The chemical problem at this site on the DUF551 domain-containing protein from Enterobacterales is its mixed character. Acidic side chains and histidines lie beside hydrophobic residues and accessible backbone, so a binder has to satisfy charges, cover nonpolar surface and pair with peptide groups all at once.

The target sequence: MSWISVDDELPKVTRSFELFIINSDKGIGVAYYSPHDGFKNVHINGSVQHSHHDITHWMQLPHPPASK

The starting antibody Fv: VH: EVQLVESGAEVKKPGASVKVSCKASGYTFTHRFIHWVRQAPGQRLEWMGWIKPSNGDTKYSQKFQDRVTITRDTSASTAYMELSSLRSEDTAIYYCARLSFLVSGSPNGGGREVLAYWGQGTLVTVSS VL: QSALTQPASVSGSPGQSITISCTGTSSDVELLRYVSWFQQHPGKAPKLMLYDVSERPSGVSSRFSGSKSGNTASLTISGLQAEDEADYYCSSFADPYDPVFGGGTKLTVL

Computed backbone of the complex, before any changes:
């Protein structure tokens, strides 16, 4: 998997909200995305709350590990 | 901290060209588009075009596409805007601005594209 | 692409609240979904005051607030101060990355 720039392409979602890995000025984390609302509910590692995040890239979550 | 620092003021004659530079710092230059926006005295902000610094792709507004060339030097973290065949109505302040995708930290807060960071502007005066 | 329409000027007295409107055409309701607002003092670059309709960046006074209703976005400045005298622009994007600017509104503080 490789990073996709938000300046190149935004996530394509199959439902109202879907979770993605994101890169930001505050570090790597996760966020929900919808076409209507953009990225929401950014979570970055650590306890510090940030007033905003500047998202640069995203990638899809990996598929769950195989059961076999 | 994100900063965009532009080259100094220019005085040109009609028919000449001008090249304005925009040096970026405080972030990875290839990660974000740089836009060029100008403002003639007492006039509105006017978009000229953007560049994708990672590969050099550009898009120009229809008004300027015949006269504007936007380039970059990734080793210098610098974008350039060149406007040719200058006329007196090209007298303006020329800004570079960096695209951002700002997302609020507030509960349920979202975010989208915004030109969050601007250079200080470069005055280009075209007079005979 | 469609224009964002702003009044040419507004005025107010110190301590009052004022509102600046930004109206899209009826076919461009999406331009107002995540509008941003810029303040510009003479000779200075535009400064981002609000994004995504109503979100304030760090360092912007809570006297600045934003809202949207139908095809009109609004910037409200409460407790008007002399330093608020400036030009104000609304902005959004047509196509993912083509910015659109309103014509600007000159705010005079009397």
């Amino acid at each position: 998997m490789s990073w996709i720039s938000v300046d190149d392409e935004l996530p394509k979602v199959t439902r109202s909200f879907e979770l993605f890995i994101i890169n930001s000025d505050k570090g790597i984390g996760v966020a929900y995305y919808s076409p209507h609302d953009g990225f929401k509910n950014v979570h970055i590692n650590g306890s510090v709350q940030h007033s905003h995040h500047d998202i640069t890239h995203w990638m899809q979550l990996p598929h769950p590990p195989a059961s076999k | 901290e994100v900063q965009l620092v532009e080259s100094g003021a220019e005085v040109k004659k009609p028919g000449a060209s001008v090249k304005v530079s925009c040096k970026a710092s405080g972030y990875t230059f290839t990660h974000r588009f740089i836009h060029w926006v100008r403002q003639a005295p007492g006039q509105r902000l006017e978009w000229m075009g953007w560049i994708k610094p990672s590969n050099g792709d550009t898009k120009y507004s229809q008004k300027f596409q015949d006269r504007v060339t936007i380039t970059r030097d990734t080793s210098a973290s610098t974008a350039y805007m060149e406007l040719s065949s200058l006329r007196s109505e090209d007298t303006a302040i020329y800004y570079c601005a960096r695209l951002s995708f700002l997302v609020s930290g507030s509960p349920n807060g979202g975010g989208r594209e915004v030109l969050a960071y601007w250079g200080q502007g470069t005055l280009v005066t075209v007079s005979s | 692409q469609s224009a964002l329409t702003q009044p040419a000027s507004v005025s107010g007295s110190p301590g009052q609240s004022i509102t600046i409107s930004c109206t899209g055409t009826s076919s461009d309701v999406e331009l107002l979904r995540y509008v941003s607002w810029f303040q510009q003092h003479p000779g200075k670059a535009p400064k981002l005051m609000l994004y995504d309709v109503s979100e304030r960046p760090s360092g912007v006074s809570s006297r600045f607030s934003g809202s949207k209703s139908g095809n009109t976005a609004s910037l409200t400045i409460s407790g008007l101060q002399a330093e608020d005298e400036a030009d104000y622009y609304c902005s959004s994007f047509a196509d993912p990355y083509d910015p659109v600017f309103g014509g600007g509104t000159k705010l005079t503080v009397l």

Numbering runs sequentially along each chain, with H: and L: marking the binder's heavy and light chains; target residues carry no prefix. Every structure and every effect on binding described here comes from computation, not experiment.

The first candidate pairs H:F101Y with H:L102Y in CDR-H3. H:F101 lies against V6, L10, F39 and I55 while its backbone hydrogen-bonds to D54 and I55, and H:L102 rests on D54. In the model, the pair appears to improve binding, and this becomes the working design. H:Y101 keeps the old contacts and adds a hydrogen bond to the F39 backbone, while H:Y102 covers H52 as well as D54. Either could help, and this candidate cannot separate them.

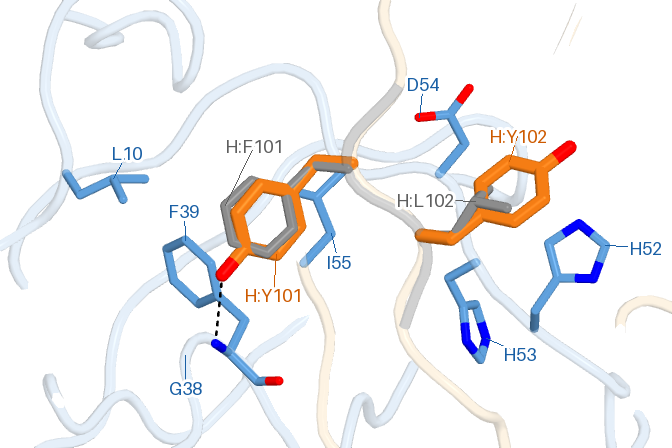
H:F101Y and H:L102Y near L10, F39, H52, D54 and I55, with old side chains gray, new ones orange and target residues blue. Dashes in these pictures mark polar contacts in a single prediction; the discussion ignores those that don't recur across predictions.

Next the binder is changed by H:K52H and H:G110I. The CDR-H2 lysine forms a salt bridge with D8, and the CDR-H3 glycine only grazes D37, F39 and K40. What follows for predicted binding is impairment. The histidine hydrogen-bonds to D8 without the salt bridge, and the isoleucine settles against D37. Losing the charge pair may be the cost, but so may putting a branched side chain where the loop had a flexible glycine.

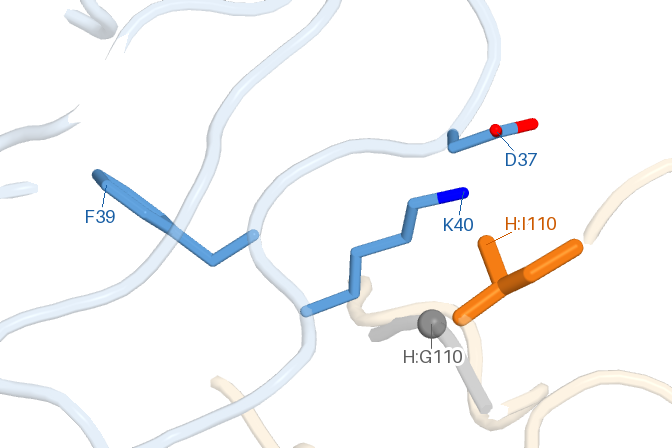
H:G110I with target residues D37, F39 and K40.

H:P107I and H:G109P alter a stretch of CDR-H3 that hardly meets the target: the proline brushes N41, and the glycine F39, K40 and N41. The model returns impaired binding. Neither new residue makes a firm contact, and L:R33 loses a hydrogen bond to the H36 backbone. Changing where the proline sits may disturb the loop's shape, though neither substitution is tested alone.

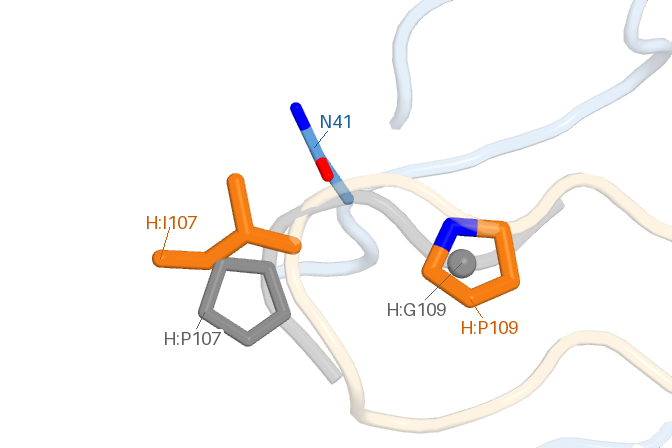
H:P107I and H:G109P near target residue N41.

L:R33L replaces a CDR-L1 arginine that leans on H36 and hydrogen-bonds to the backbone of P35 and H36. The predicted interaction is essentially unaffected, and the arginine stays. Leucine makes no lasting contact with the target, which suggests that the arginine's contacts are worth little.

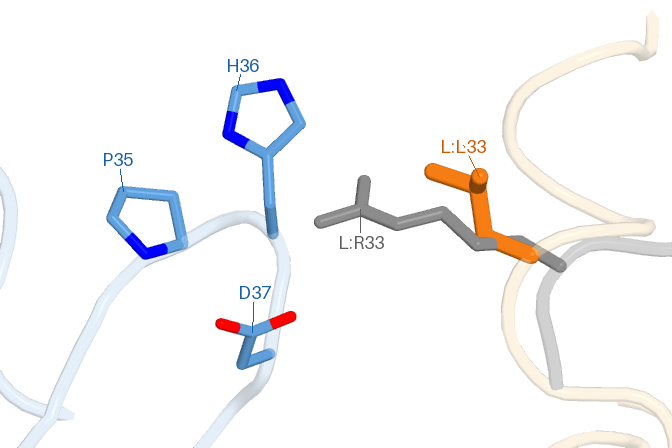
L:R33L beside target residues P35, H36 and D37.

H:Y101F removes the hydroxyl from the ring that lies on V6, L10, F39 and I55 and bonds to the F39 backbone. It comes with L:Y51E, at a framework position that skims S51 and H52. Placed in the working design, the two shift predicted binding sharply downward. The phenylalanine keeps the packing but loses the bond to F39. The glutamate hydrogen-bonds to H52, and L:R56, L:Y97 and H:R112 pick up contacts, evidently without compensating. Either substitution could be responsible.

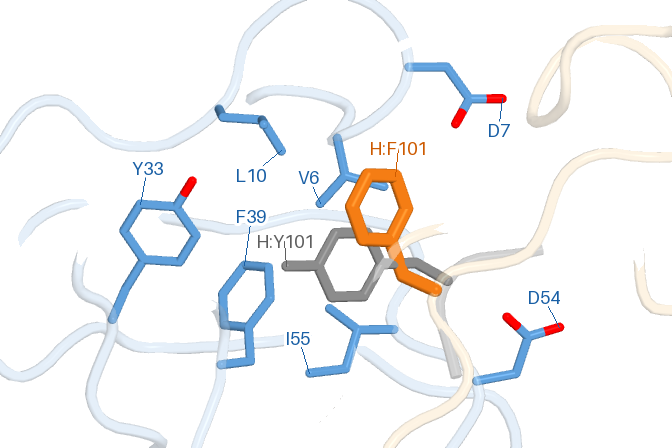
H:Y101F among target residues V6, L10, F39, D54 and I55.

H:S104R enlarges a CDR-H3 serine that sits just within reach of S51 and H52. The computed call is a large loss. The arginine only brushes H50, S51 and H52, and the contacts do not explain the drop. Perhaps a long cation fits poorly between H:V103 and H:G105, both of which pair with target backbone.

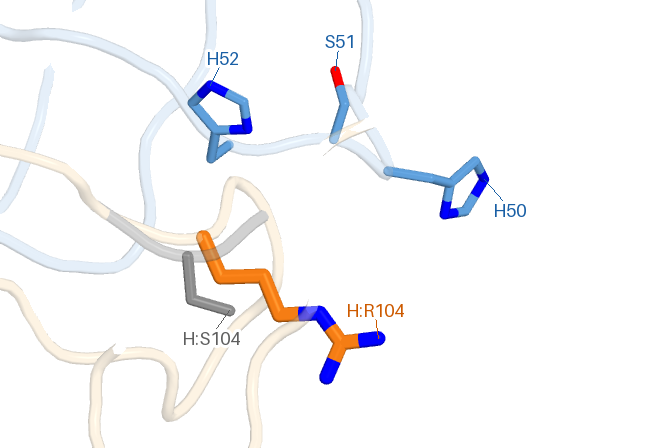
H:S104R near target residues H50, S51 and H52.

H:Y101F is now made alone, again at the tyrosine bonded to the F39 backbone. It appears to impair modelled binding severely. The ring's packing and the residue's backbone bonds survive, and H:R112 gains a contact with G38, but the bond to F39 is gone. That points to the hydroxyl, which presumably satisfies a peptide group beside the hydrophobic patch. H:Y101 therefore has support of its own, whereas the share due to H:Y102 remains unknown.

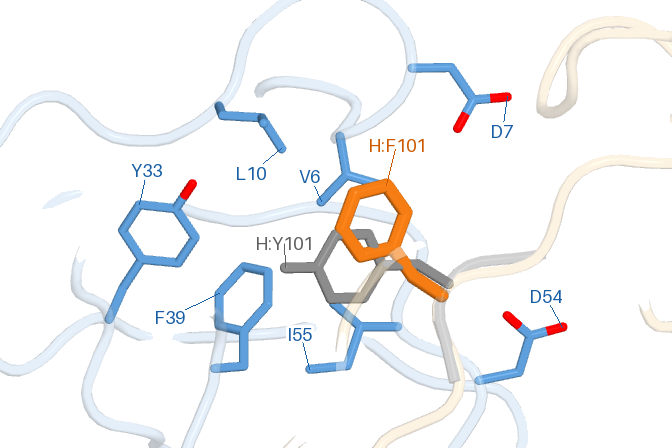
H:Y101F with target residues V6, L10, Y33, F39 and I55.

In CDR-H1, the binder is changed by H:F33M, where the phenylalanine presses on D7 and hydrogen-bonds to it through the backbone. The predicted result is enhancement, and the methionine joins the working design. It makes the same contacts, so they offer no explanation; a flexible side chain may simply fit around D7 more easily than a rigid ring.

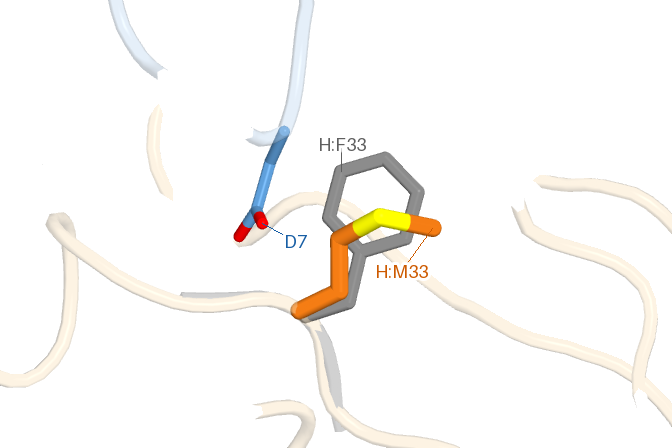
H:F33M next to target residue D7.

L:R33N returns to the CDR-L1 arginine, which in this working design only grazes P35 and H36. The model reports essentially unaltered binding, and the substitution is not kept. Asparagine, like leucine, holds no steady contact, so the position seems indifferent to polarity.

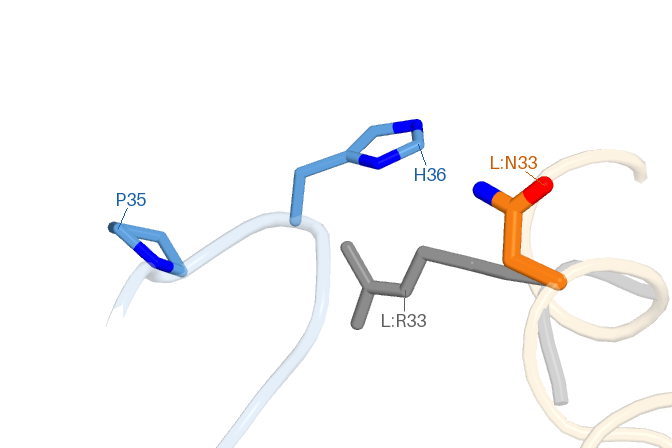
L:R33N beside target residues P35 and H36.

L:Y97F takes the hydroxyl from a CDR-L3 tyrosine that rests on D7 and hydrogen-bonds to the backbone of V6 and D7. The computed interaction is about the same, so tyrosine remains. Phenylalanine gives up those bonds but lies against V6, D7 and D8. The extra packing may offset the loss, or this hydroxyl may contribute little, unlike that of H:Y101.

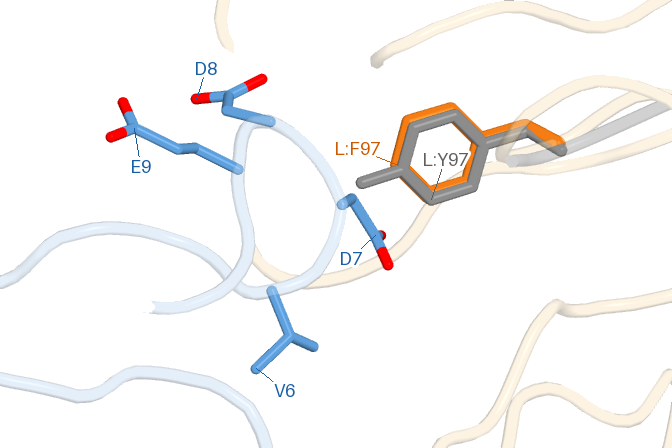
L:Y97F with target residues V6, D7, D8 and E9.

H:H31R replaces the CDR-H1 histidine that sits against the target's H57. In the working design, it shifts predicted binding very unfavorably. Arginine still touches H57, so the contacts leave the loss unexplained. A compact ring may suit this spot better than a long, charged chain.

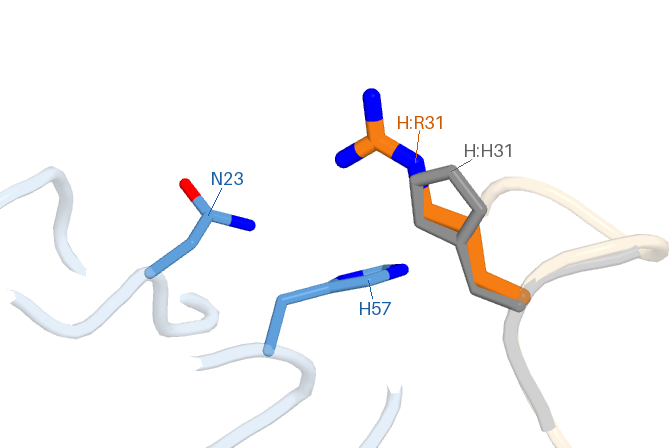
H:H31R near target residues N23 and H57.

H:L99F changes a CDR-H3 leucine that scarcely reaches D7. The computed call is a gain, and the candidate becomes the working design. The phenylalanine packs against D7, and L:Y97 now touches D8 and bonds to the E9 backbone. H:Y101 loses contact with I55's side chain and H:G111 loses a backbone bond to D37, but fuller coverage around D7 plausibly outweighs both.

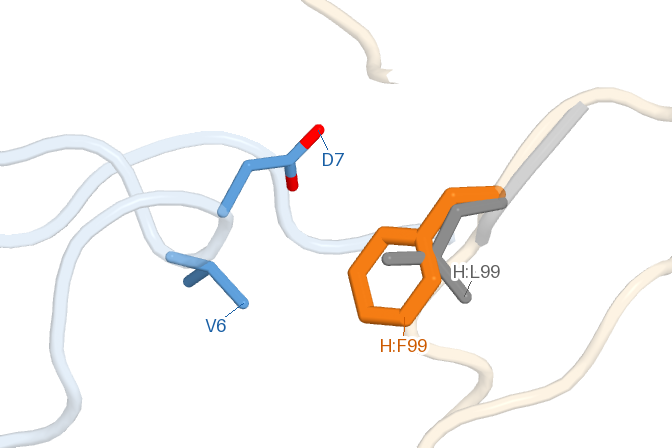
H:L99F beside target residues V6 and D7.

H:R32K keeps the charge of a CDR-H1 arginine that forms salt bridges with D7 and D54, bonds to the I55 backbone and packs against D7 and T56. It appears to impair binding in the model. Lysine retains the D7 salt bridge and the I55 and T56 contacts but lets go of D54, while H:Y101 regains its packing on I55. The broad guanidinium group probably spans the aspartates in a way that an amine cannot.

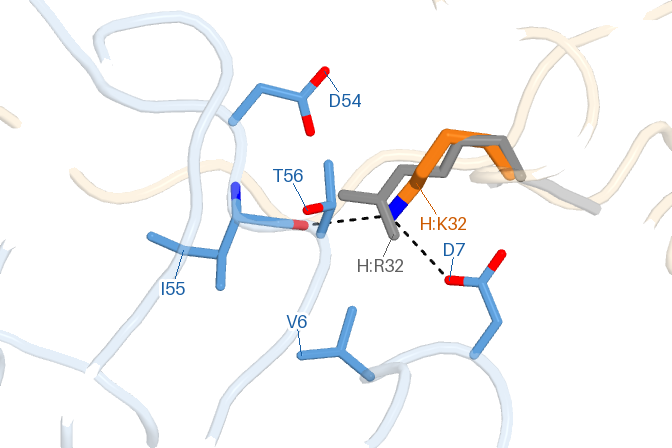
H:R32K with target residues D7, D54, I55 and T56.

The updated working design is changed by L:R33N, with the arginine now resting on H36. There is no net effect on predicted binding, and it is not adopted. Asparagine again has no lasting contact, and L:Y97 slips off V6, apparently at little cost.

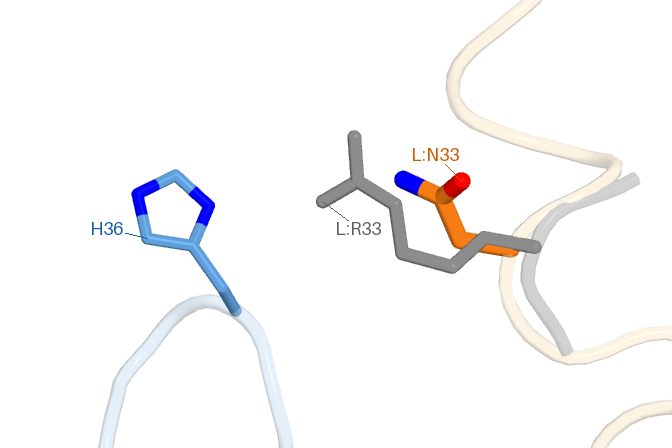
L:R33N near target residue H36.

H:V103R replaces a CDR-H3 valine that nestles against F39, V42 and I55 and pairs its backbone with that of H53. The model gives greatly impaired binding. Arginine still touches V42 and bonds to the H50 backbone, but loses F39, I55 and the H53 pairing. H:Y101 comes off V6 and L10, and H:F99 off D7, despite small gains in contact elsewhere. A long, charged residue on this hydrophobic patch probably unseats the loop.

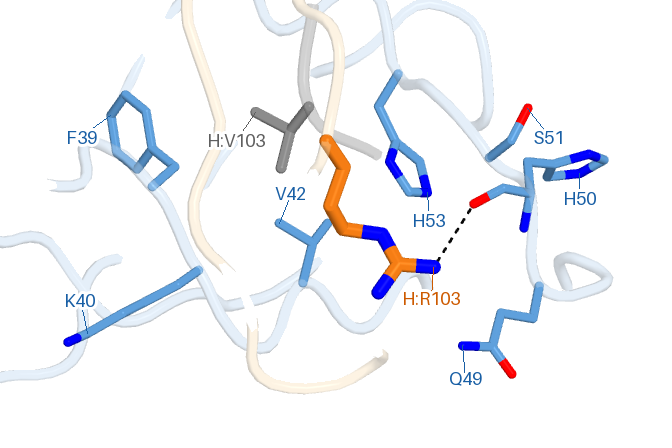
H:V103R among target residues F39, V42, H50 and H53.

The best design overall carries H:F33M, H:L99F, H:F101Y and H:L102Y. It is predicted to bind far better than the start, with a confidently modelled interface.

Its sequence: VH: EVQLVESGAEVKKPGASVKVSCKASGYTFTHRMIHWVRQAPGQRLEWMGWIKPSNGDTKYSQKFQDRVTITRDTSASTAYMELSSLRSEDTAIYYCARFSYYVSGSPNGGGREVLAYWGQGTLVTVSS VL: QSALTQPASVSGSPGQSITISCTGTSSDVELLRYVSWFQQHPGKAPKLMLYDVSERPSGVSSRFSGSKSGNTASLTISGLQAEDEADYYCSSFADPYDPVFGGGTKLTVL

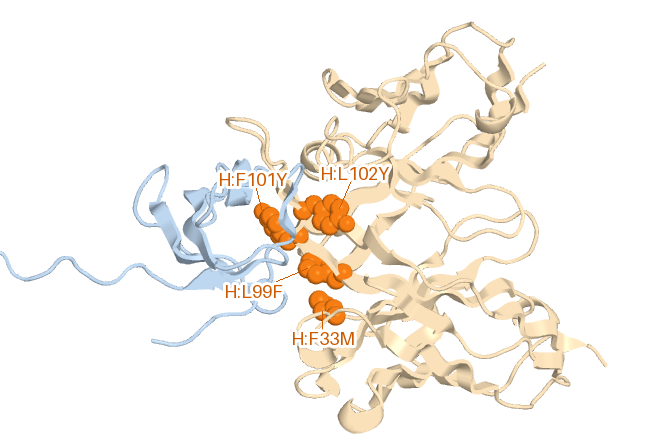
The final complex, with the target pale blue, the binder pale orange and side chains that differ from the start as orange spheres.

The predictions favor a binder that seats CDR-H3 on the hydrophobic patch, with tyrosine at H:101 to cover V6, L10 and F39 and bond to the F39 backbone, and a compact nonpolar valine at H:103 against F39, V42 and I55. They favor arginine at H:32 to span D7 and D54, with methionine at H:33 and phenylalanine at H:99 packed around D7. Tyrosine at H:102, lysine at H:52 and the original residues at H:107, H:109 and H:110 belong to the preferred design, although each is tested only as part of a pair. L:33 tolerates leucine or asparagine, and L:97 phenylalanine. The predictions argue against removing the H:101 hydroxyl, trading H:R32 for lysine, or placing arginine at H:31, H:103 or H:104: acidic as the site is, added positive charge at those positions comes with large computed losses.